# Side-chain swaps in a nanobody against DPCD

The target is the vertebrate protein DPCD: MAVQSWSDVLKSSKKTALIHDGKRKIHYLFTDGKEMAEEYDLKTDELIVRKWRHKSTLGVQGSWLLEVGESLAGPVASLESDMIKENSSNPVFMRKDTKTSFQWRIRNLSYPKDVFSVSLDHSERCIIIKTSNKKYYKKFNIPDLDRSQLPLDDSALSFTHANNTLIVSYKKPEEILTFEQELLKELKKLKGSAEGDVDCKTQ

Its binding site brings together the N-terminal segment, several strands, a charged loop, and a short helix with its flanking loops.

The binder starts as this 116-residue nanobody: QLQLVESGGGLVQAGGSMRLSCAASGSVSGYRMGWHRQAPGKQRELVAAILGKNTYYDDSVKGRFTISRDNTKNTVYLQMNSLKVEDTAVYYCARRDYFPGYPRYWGQGTQVTVSS

Backbone model:
Amino acid sequence: MAVQSWSDVLKSSKKTALIHDGKRKIHYLFTDGKEMAEEYDLKTDELIVRKWRHKSTLGVQGSWLLEVGESLAGPVASLESDMIKENSSNPVFMRKDTKTSFQWRIRNLSYPKDVFSVSLDHSERCIIIKTSNKKYYKKFNIPDLDRSQLPLDDSALSFTHANNTLIVSYKKPEEILTFEQELLKELKKLKGSAEGDVDCKTQ
Amino acid sequence: QLQLVESGGGLVQAGGSMRLSCAASGSVSGYRMGWHRQAPGKQRELVAAILGKNTYYDDSVKGRFTISRDNTKNTVYLQMNSLKVEDTAVYYCARRDYFPGYPRYWGQGTQVTVSS
Repeated sequence: MAVQSWSDVLKSSKKTALIHDGKRKIHYLFTDGKEMAEEYDLKTDELIVRKWRHKSTLGVQGSWLLEVGESLAGPVASLESDMIKENSSNPVFMRKDTKTSFQWRIRNLSYPKDVFSVSLDHSERCIIIKTSNKKYYKKFNIPDLDRSQLPLDDSALSFTHANNTLIVSYKKPEEILTFEQELLKELKKLKGSAEGDVDCKTQ
Repeated sequence: QLQLVESGGGLVQAGGSMRLSCAASGSVSGYRMGWHRQAPGKQRELVAAILGKNTYYDDSVKGRFTISRDNTKNTVYLQMNSLKVEDTAVYYCARRDYFPGYPRYWGQGTQVTVSS
């Protein structure tokens, strides 16, 4: 009985592709009905967006949940963000990878660099960000490592702080680099809609 | 929806052994599976976890407890040896997803009571 790897799960998904507005857009339909949508920059091949949608609940069209990219506006998130904006200095968290690193940006963190502590929690398999002034705390995992069943490596984790933005980086292990390169080669083979087709919206 | 059902709990004397089982209605392969416990008046705490070849054990159980799984049966086990009175708790099986919001699915729990 073979254990199904993440690569095998992706291979078994139904994929459709579209090139639009300088981006390669890929939609994945998995055998369990989950969906993933990705967008790659055509010039750089960098992943810009990864979002997920579970099989919809009764009477409600599914909502996309963002893993990679900047949240521009979700209906519910916009309303809560507007209400929270009375405290407009609240930090804004997003993920934007480079080719060689997973990367998270936390904007609106107006503290000296030396108050930040960024570490791994190996028990929970997550990154912990906290400040010595006790005004900020964030805990989040690295889903790519979980999907590929890879260990956490303290030496891969680093951070910088500039322009009121904390940038946390985790160096991609070779297994991830190889996987991403091979996946992109396969995605580029997909037949997409012709460029310039006005009916080819995001899909 | 994924269901997790724990079994194997009960009463045991200190120094004894017990094996807990967690039967899943879906796959355990490729996901982080864990055992948590909650003693009366305490917060639920992670005891052991497994993801692929990666395992974690809380310091209080290292060398005494072993987590394992059978992917063909979609079942996760916790072998507990050299049990102590402080191991008394309700034990919960959990699965962590790798999607946004990283929902954790929980079982109903099974009581383990260690008497001296």

All structures and binding effects here are predictions, and experiments might show otherwise. Numbering runs sequentially along each chain, without an antibody scheme. Each step modifies the parent, meaning the best design so far.

## Step 1: Phe99Ala

Phe99, in the binder's CDR3, lies against target Lys34, Trp52 and His54. The swap is predicted to leave the binder gripping more tightly, and it is kept. Alanine still reaches Lys34 and Trp52, while binder Tyr98 gains both, plus a hydrogen bond to target Asp32. Removing the ring may let the loop settle better, although binder Pro100 and Tyr102 lose some packing.

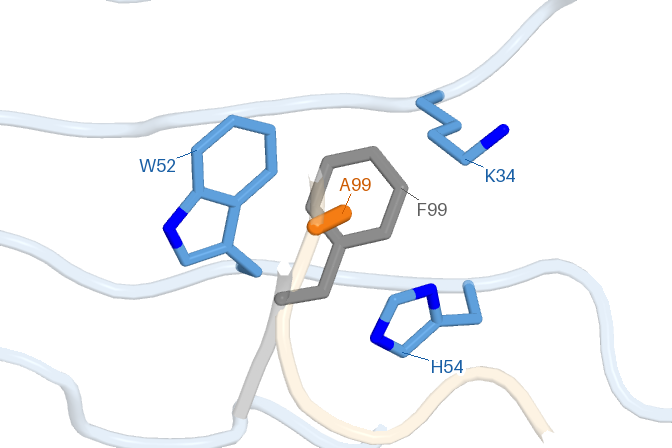
Phe99Ala, with the old side chain gray, the new one orange, and target Lys34, Trp52 and His54 blue. Only one of the repeated predictions is pictured each time, with dashes for its possible hydrogen bonds; the discussion ignores those that don't recur across predictions.

## Step 2: Ala99Val

Ala99 touches target Lys34 and Trp52. Our model suggests that valine enhances recognition, so this variant becomes the parent. The partners are unchanged, though binder Pro100 leaves Trp52. Perhaps a modest branched side chain fills the space better than a methyl, without the ring's bulk.

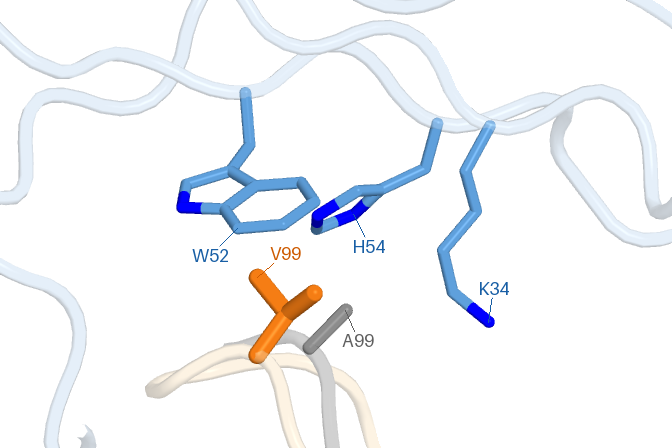
Ala99Val beside target Lys34, Trp52 and His54.

## Step 3: Gly30Asn, Leu51Arg and Arg96Glu

Gly30 in CDR1 grazes target Gln149, and Leu51 in CDR2 rests on target Arg125, Asp146 and Gln149. Arg96 in CDR3 forms a salt bridge with Asp146 and hydrogen-bonds to the target's Glu124 backbone. Should these swaps be adopted, DPCD is expected to be held far more weakly, so the parent stays. No reliable pose emerges. Glutamate facing Asp146 and arginine beside Arg125 could both be repelled, but their effects cannot be separated.

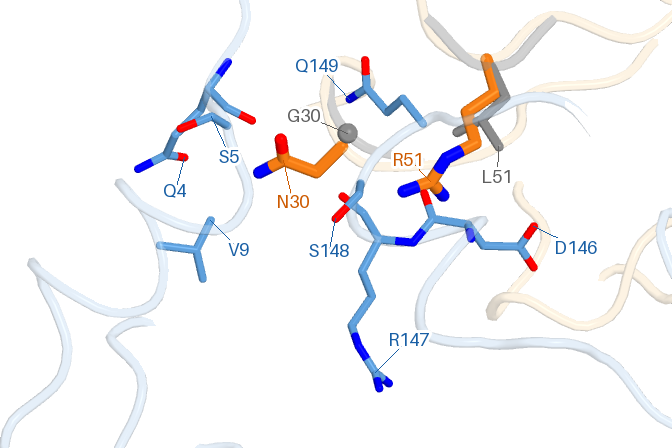
Leu51Arg and Gly30Asn, laid onto the parent's pose, near target Gln4, Asp146 and Gln149.

## Step 4: Ser29Phe

Ser29 in CDR1 only brushes target Ala2, Val3 and Gln4. In this variant, the modelled interaction is roughly preserved, and the swap is not carried forward. The ring meets target Val3, Gln4, Ser5 and Gln149, but covering this largely polar edge seems to earn little.

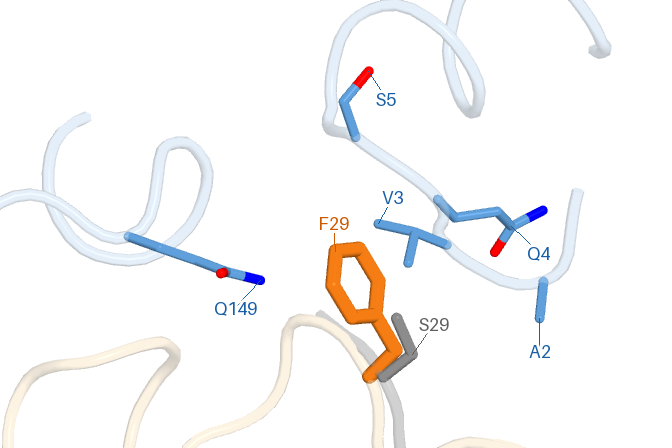
Ser29Phe near target Ala2, Val3, Gln4, Ser5 and Gln149.

## Step 5: Tyr98Phe

Tyr98 in CDR3 sits among target Trp6, Lys34, Trp52 and Arg147, its backbone hydrogen-bonded to Arg147. Relative to the parent, the variant is predicted to bind far worse, so tyrosine stays. Phenylalanine retains the other packing but loses Lys34 and the backbone bond. Only the hydroxyl differs, which suggests that it helps seat the ring and, indirectly, the main chain.

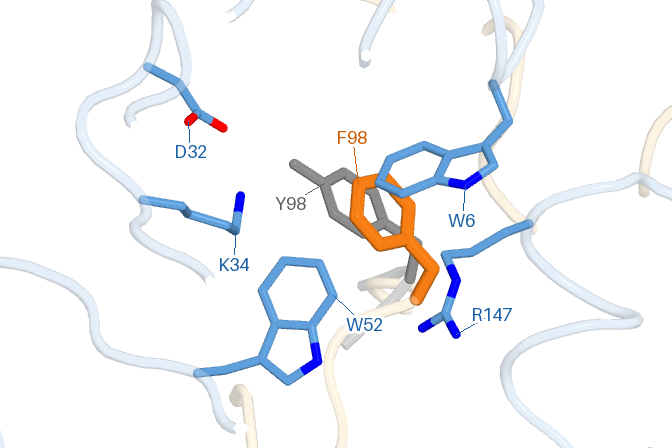
Tyr98Phe among target Trp6, Asp32, Lys34, Trp52 and Arg147.

## Step 6: Tyr56Asn, Tyr98Asp and Tyr102Asn

Tyr56 in CDR2 contacts target Ser123, Tyr98 occupies its tryptophan-lined site, and Tyr102 in CDR3 meets target Lys34 and His54. Under these swaps, computed binding is far worse, and they are dropped. The binder cannot be placed with confidence. Lost aromatic surface is a likely cause, and step 5 makes position 98 a suspect.

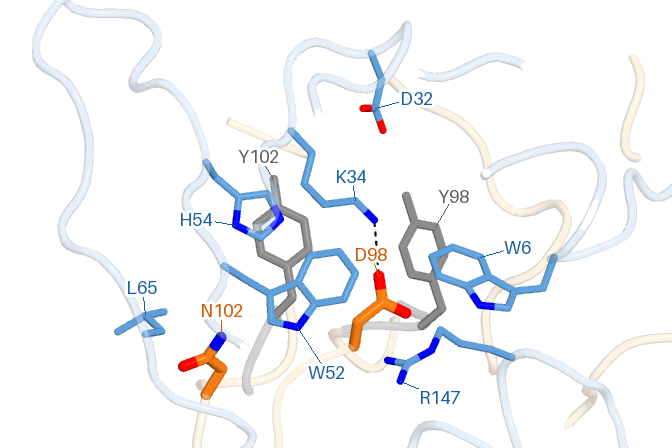
Tyr98Asp and Tyr102Asn with target Trp6, Lys34, Trp52, His54 and Arg147.

## Step 7: Arg32Tyr, Asn54Leu and Val99Asp

Arg32 in CDR1 hydrogen-bonds to the target's Ser123 backbone and lies against its Arg125. Asn54 in CDR2 bonds to the target's Gln149 backbone, and Val99 touches target Lys34 and Trp52. Together, the swaps are expected to leave DPCD more tightly bound, and all three are kept.

Tyr32 preserves the Ser123 bond and lies along target Glu124 and Arg125, Leu54 meets target Pro151, and Asp99 retains Trp52. Binder Tyr56 gains a hydrogen bond to Arg125, while binder Tyr98 and Tyr102 lose Lys34. Relief of arginine-to-arginine repulsion and nonpolar packing on proline may both help, but no swap can be credited alone.

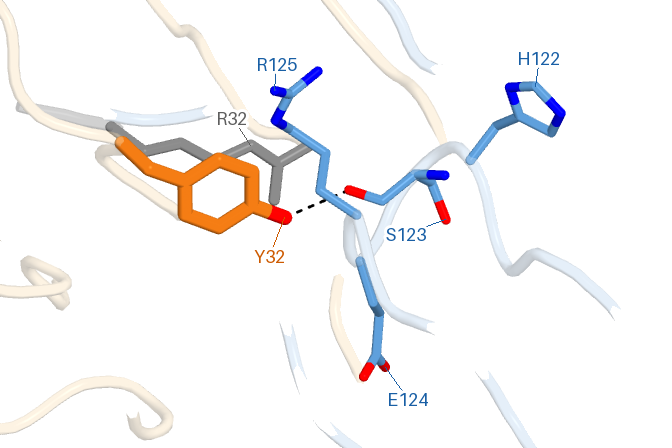
Arg32Tyr beside target His122, Ser123, Glu124 and Arg125.

## Step 8: Gly30Gln

Gly30 makes glancing contact with target Val3, Gln4, Asp146 and Gln149. Our model suggests that glutamine hinders recognition, so glycine remains. The new side chain finds little to hold, and binder Ser29 loses its hydrogen bond to the Gln4 backbone, although binder Asp99 gains a salt bridge with target Lys34. CDR1 may need glycine's compactness or flexibility here.

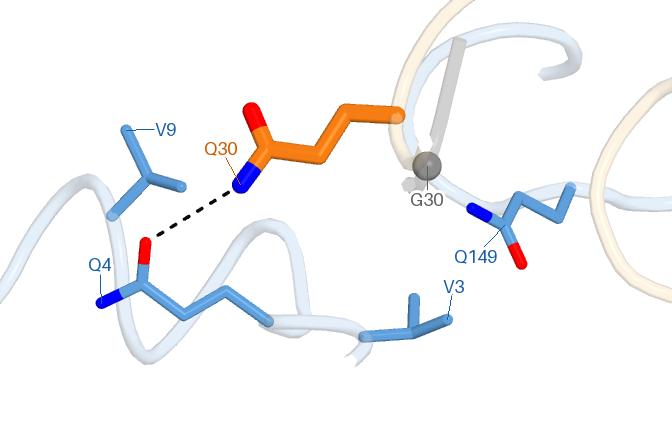
Gly30Gln near target Val3, Gln4, Val9 and Gln149.

## Step 9: Ser29Phe, Tyr32Arg and Pro100Val

Ser29 and Tyr32 bond to the target backbone at Gln4 and Ser123 respectively, while Pro100 in CDR3 leans on target Glu67. With these swaps adopted, the predicted hold is weaker, so the parent stands. Phe29 trades its hydrogen bond for packing, Val100 bonds through its backbone to target Asn141, and Arg32 again faces target Arg125. Since Ser29Phe was about neutral in an earlier parent, renewed repulsion or lost proline rigidity seems the likelier cause.

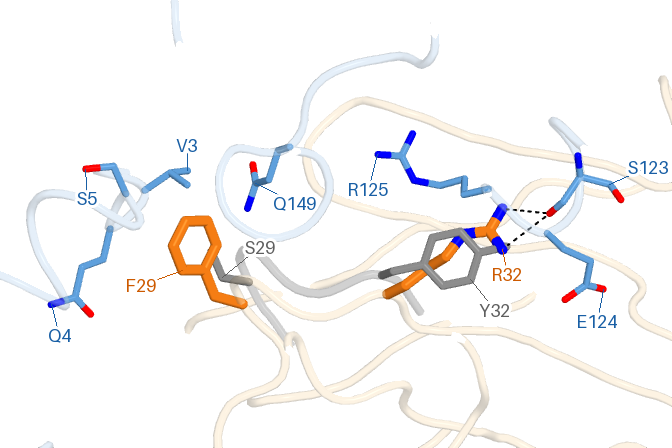
Tyr32Arg and Ser29Phe with target Val3, Gln4, Ser123 and Arg125.

## Step 10: Ser29Glu, Tyr32Met and Tyr56Asn

Ser29 bonds to target Gln4, while both tyrosines cover the target loop around Ser123 and Arg125. In this variant, the computed interaction is weakened, and the swaps are discarded. Glu29 bonds to the target backbone at Val3 and Gln4, but Met32 and Asn56 keep only partial packing, without the tyrosines' hydrogen bonds. Binder Arg96 also loses its bonds to that loop's backbone. These losses plausibly outweigh the N-terminal gain.

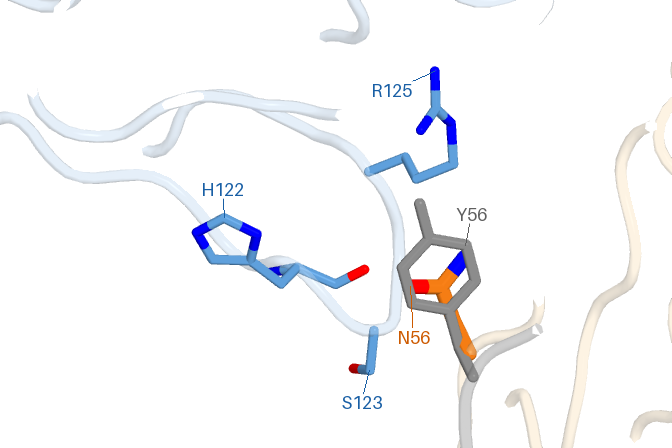
Tyr56Asn beside target His122, Ser123 and Arg125.

## Step 11: Arg96Asn

Arg96 bonds to the backbone of target Glu124 and Arg125, touches target Asn141 and pairs with target Asp146. Compared with the parent, the variant is expected to bind far worse, and it is set aside. There is no dependable pose to inspect. Asparagine, short and neutral, presumably cannot bridge the target's loop and helix.

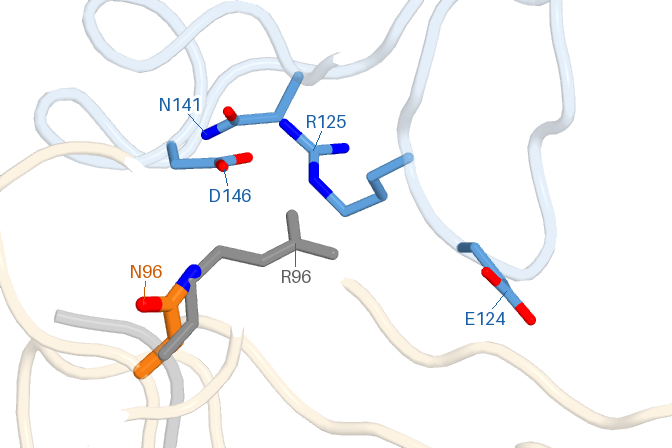
Arg96Asn with target Glu124, Arg125, Asn141 and Asp146.

## Step 12: Tyr31His, Tyr32Asp and Leu51Ile

Tyr31 in CDR1 has no consistent target partner. Tyr32 lies along target Glu124 and Arg125, and Leu51 against target Arg125, Asp146 and Gln149. Under these swaps, predicted binding is much worse, and none is kept. Without a settled pose, the cause is uncertain: aspartate might repel Glu124, or the other swaps might reshape the binder's loops.

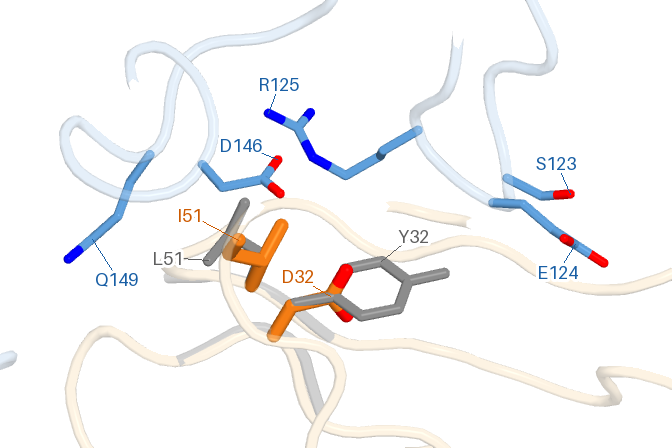
Tyr32Asp and Leu51Ile, superposed on the parent's pose, near target Glu124, Arg125, Asp146 and Gln149.

## Step 13: Arg96Leu

Arg96 links the target's loop backbone to its Asp146. Leucine is predicted to leave the binder far more loosely attached, so arginine stays. No convincing pose forms. Nonpolar bulk apparently cannot replace the guanidinium group's charge and hydrogen bonds.

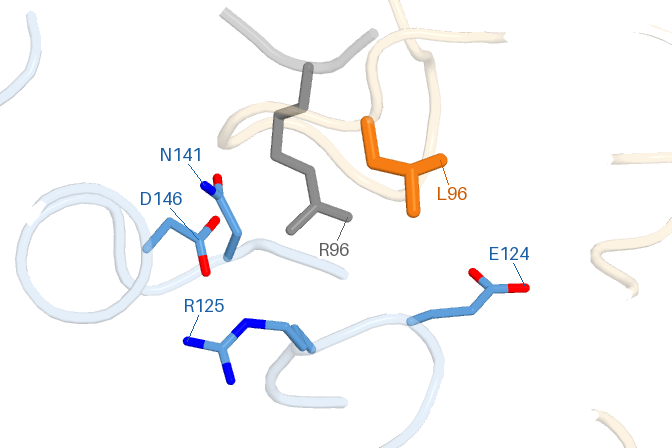
Arg96Leu, laid onto the parent's pose, with target Glu124, Arg125, Asn141 and Asp146.

## Step 14: Arg96Ala, Tyr98Arg and Asp99Glu

Arg96 pairs with target Asp146, Tyr98 nestles among target Trp6, Val9, Trp52 and Arg147, and Asp99 touches Trp52. Our model suggests that the swaps severely hinder recognition, and the parent is retained. The binder's placement is uncertain, probably because two residues already sensitive to single swaps, Arg96 and Tyr98, go at once.

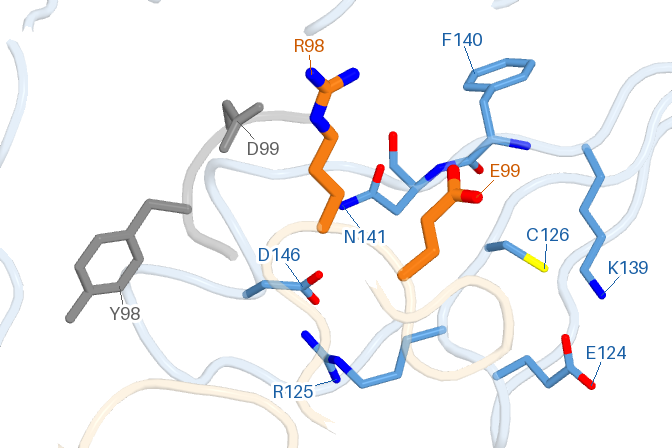
Tyr98Arg and Asp99Glu, superposed on the parent's pose, with target Arg125, Lys139, Asn141 and Asp146.

## Step 15: Pro100Lys, Gly101Asn and Arg104Thr

In CDR3, Pro100 touches target Glu67, Gly101 bonds through its backbone to target Asn141, and Arg104 skims target His54 and Leu65. Should these swaps be adopted, the modelled hold becomes far weaker, so they are dropped. Lys100 takes over the backbone bond to Asn141, Asn101 bonds to the target's Lys139 backbone, and Thr104 has no lasting contact. Binder Tyr32 loses target Glu124, and binder Tyr56 loses its bond to target Arg125. Replacing proline and glycine may reshape CDR3 and shift the whole binder.

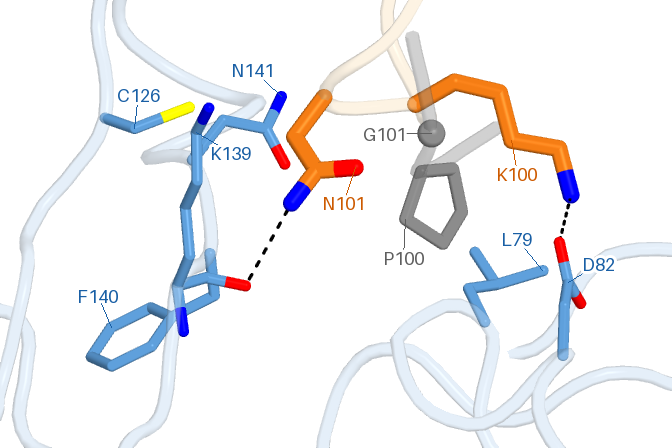
Pro100Lys and Gly101Asn, with the parent laid onto the new pose, near target Lys139, Phe140 and Asn141.

## The best design and what DPCD favors

The design from step 7 ranks highest and is predicted to bind far better than the start, from which it differs by Arg32Tyr, Asn54Leu and Phe99Asp.

Its sequence is: QLQLVESGGGLVQAGGSMRLSCAASGSVSGYYMGWHRQAPGKQRELVAAILGKLTYYDDSVKGRFTISRDNTKNTVYLQMNSLKVEDTAVYYCARRDYDPGYPRYWGQGTQVTVSS

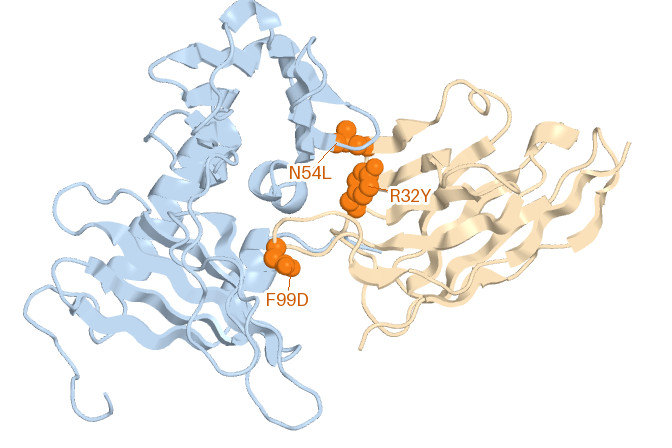
The final complex, with DPCD pale blue, the binder pale orange, and side chains that differ from the start as orange spheres.

The predictions favor two CDR3 anchors: Arg96, bridging target Asp146 and the neighboring loop backbone, and Tyr98, hydroxyl included, against target Trp6, Trp52 and Arg147. Binder position 99 does better with something smaller than phenylalanine, and position 30 prefers glycine to glutamine.

On the less direct evidence of combined swaps, they also favor binder tyrosines at 32 and 56 along the target's Ser123 to Arg125 loop, leucines at 51 and 54 for packing, and an intact Pro100 and Gly101. They argue against replacing either anchor or adding positive charge beside target Arg125, and they offer no clear reward for aromatic bulk at binder position 29.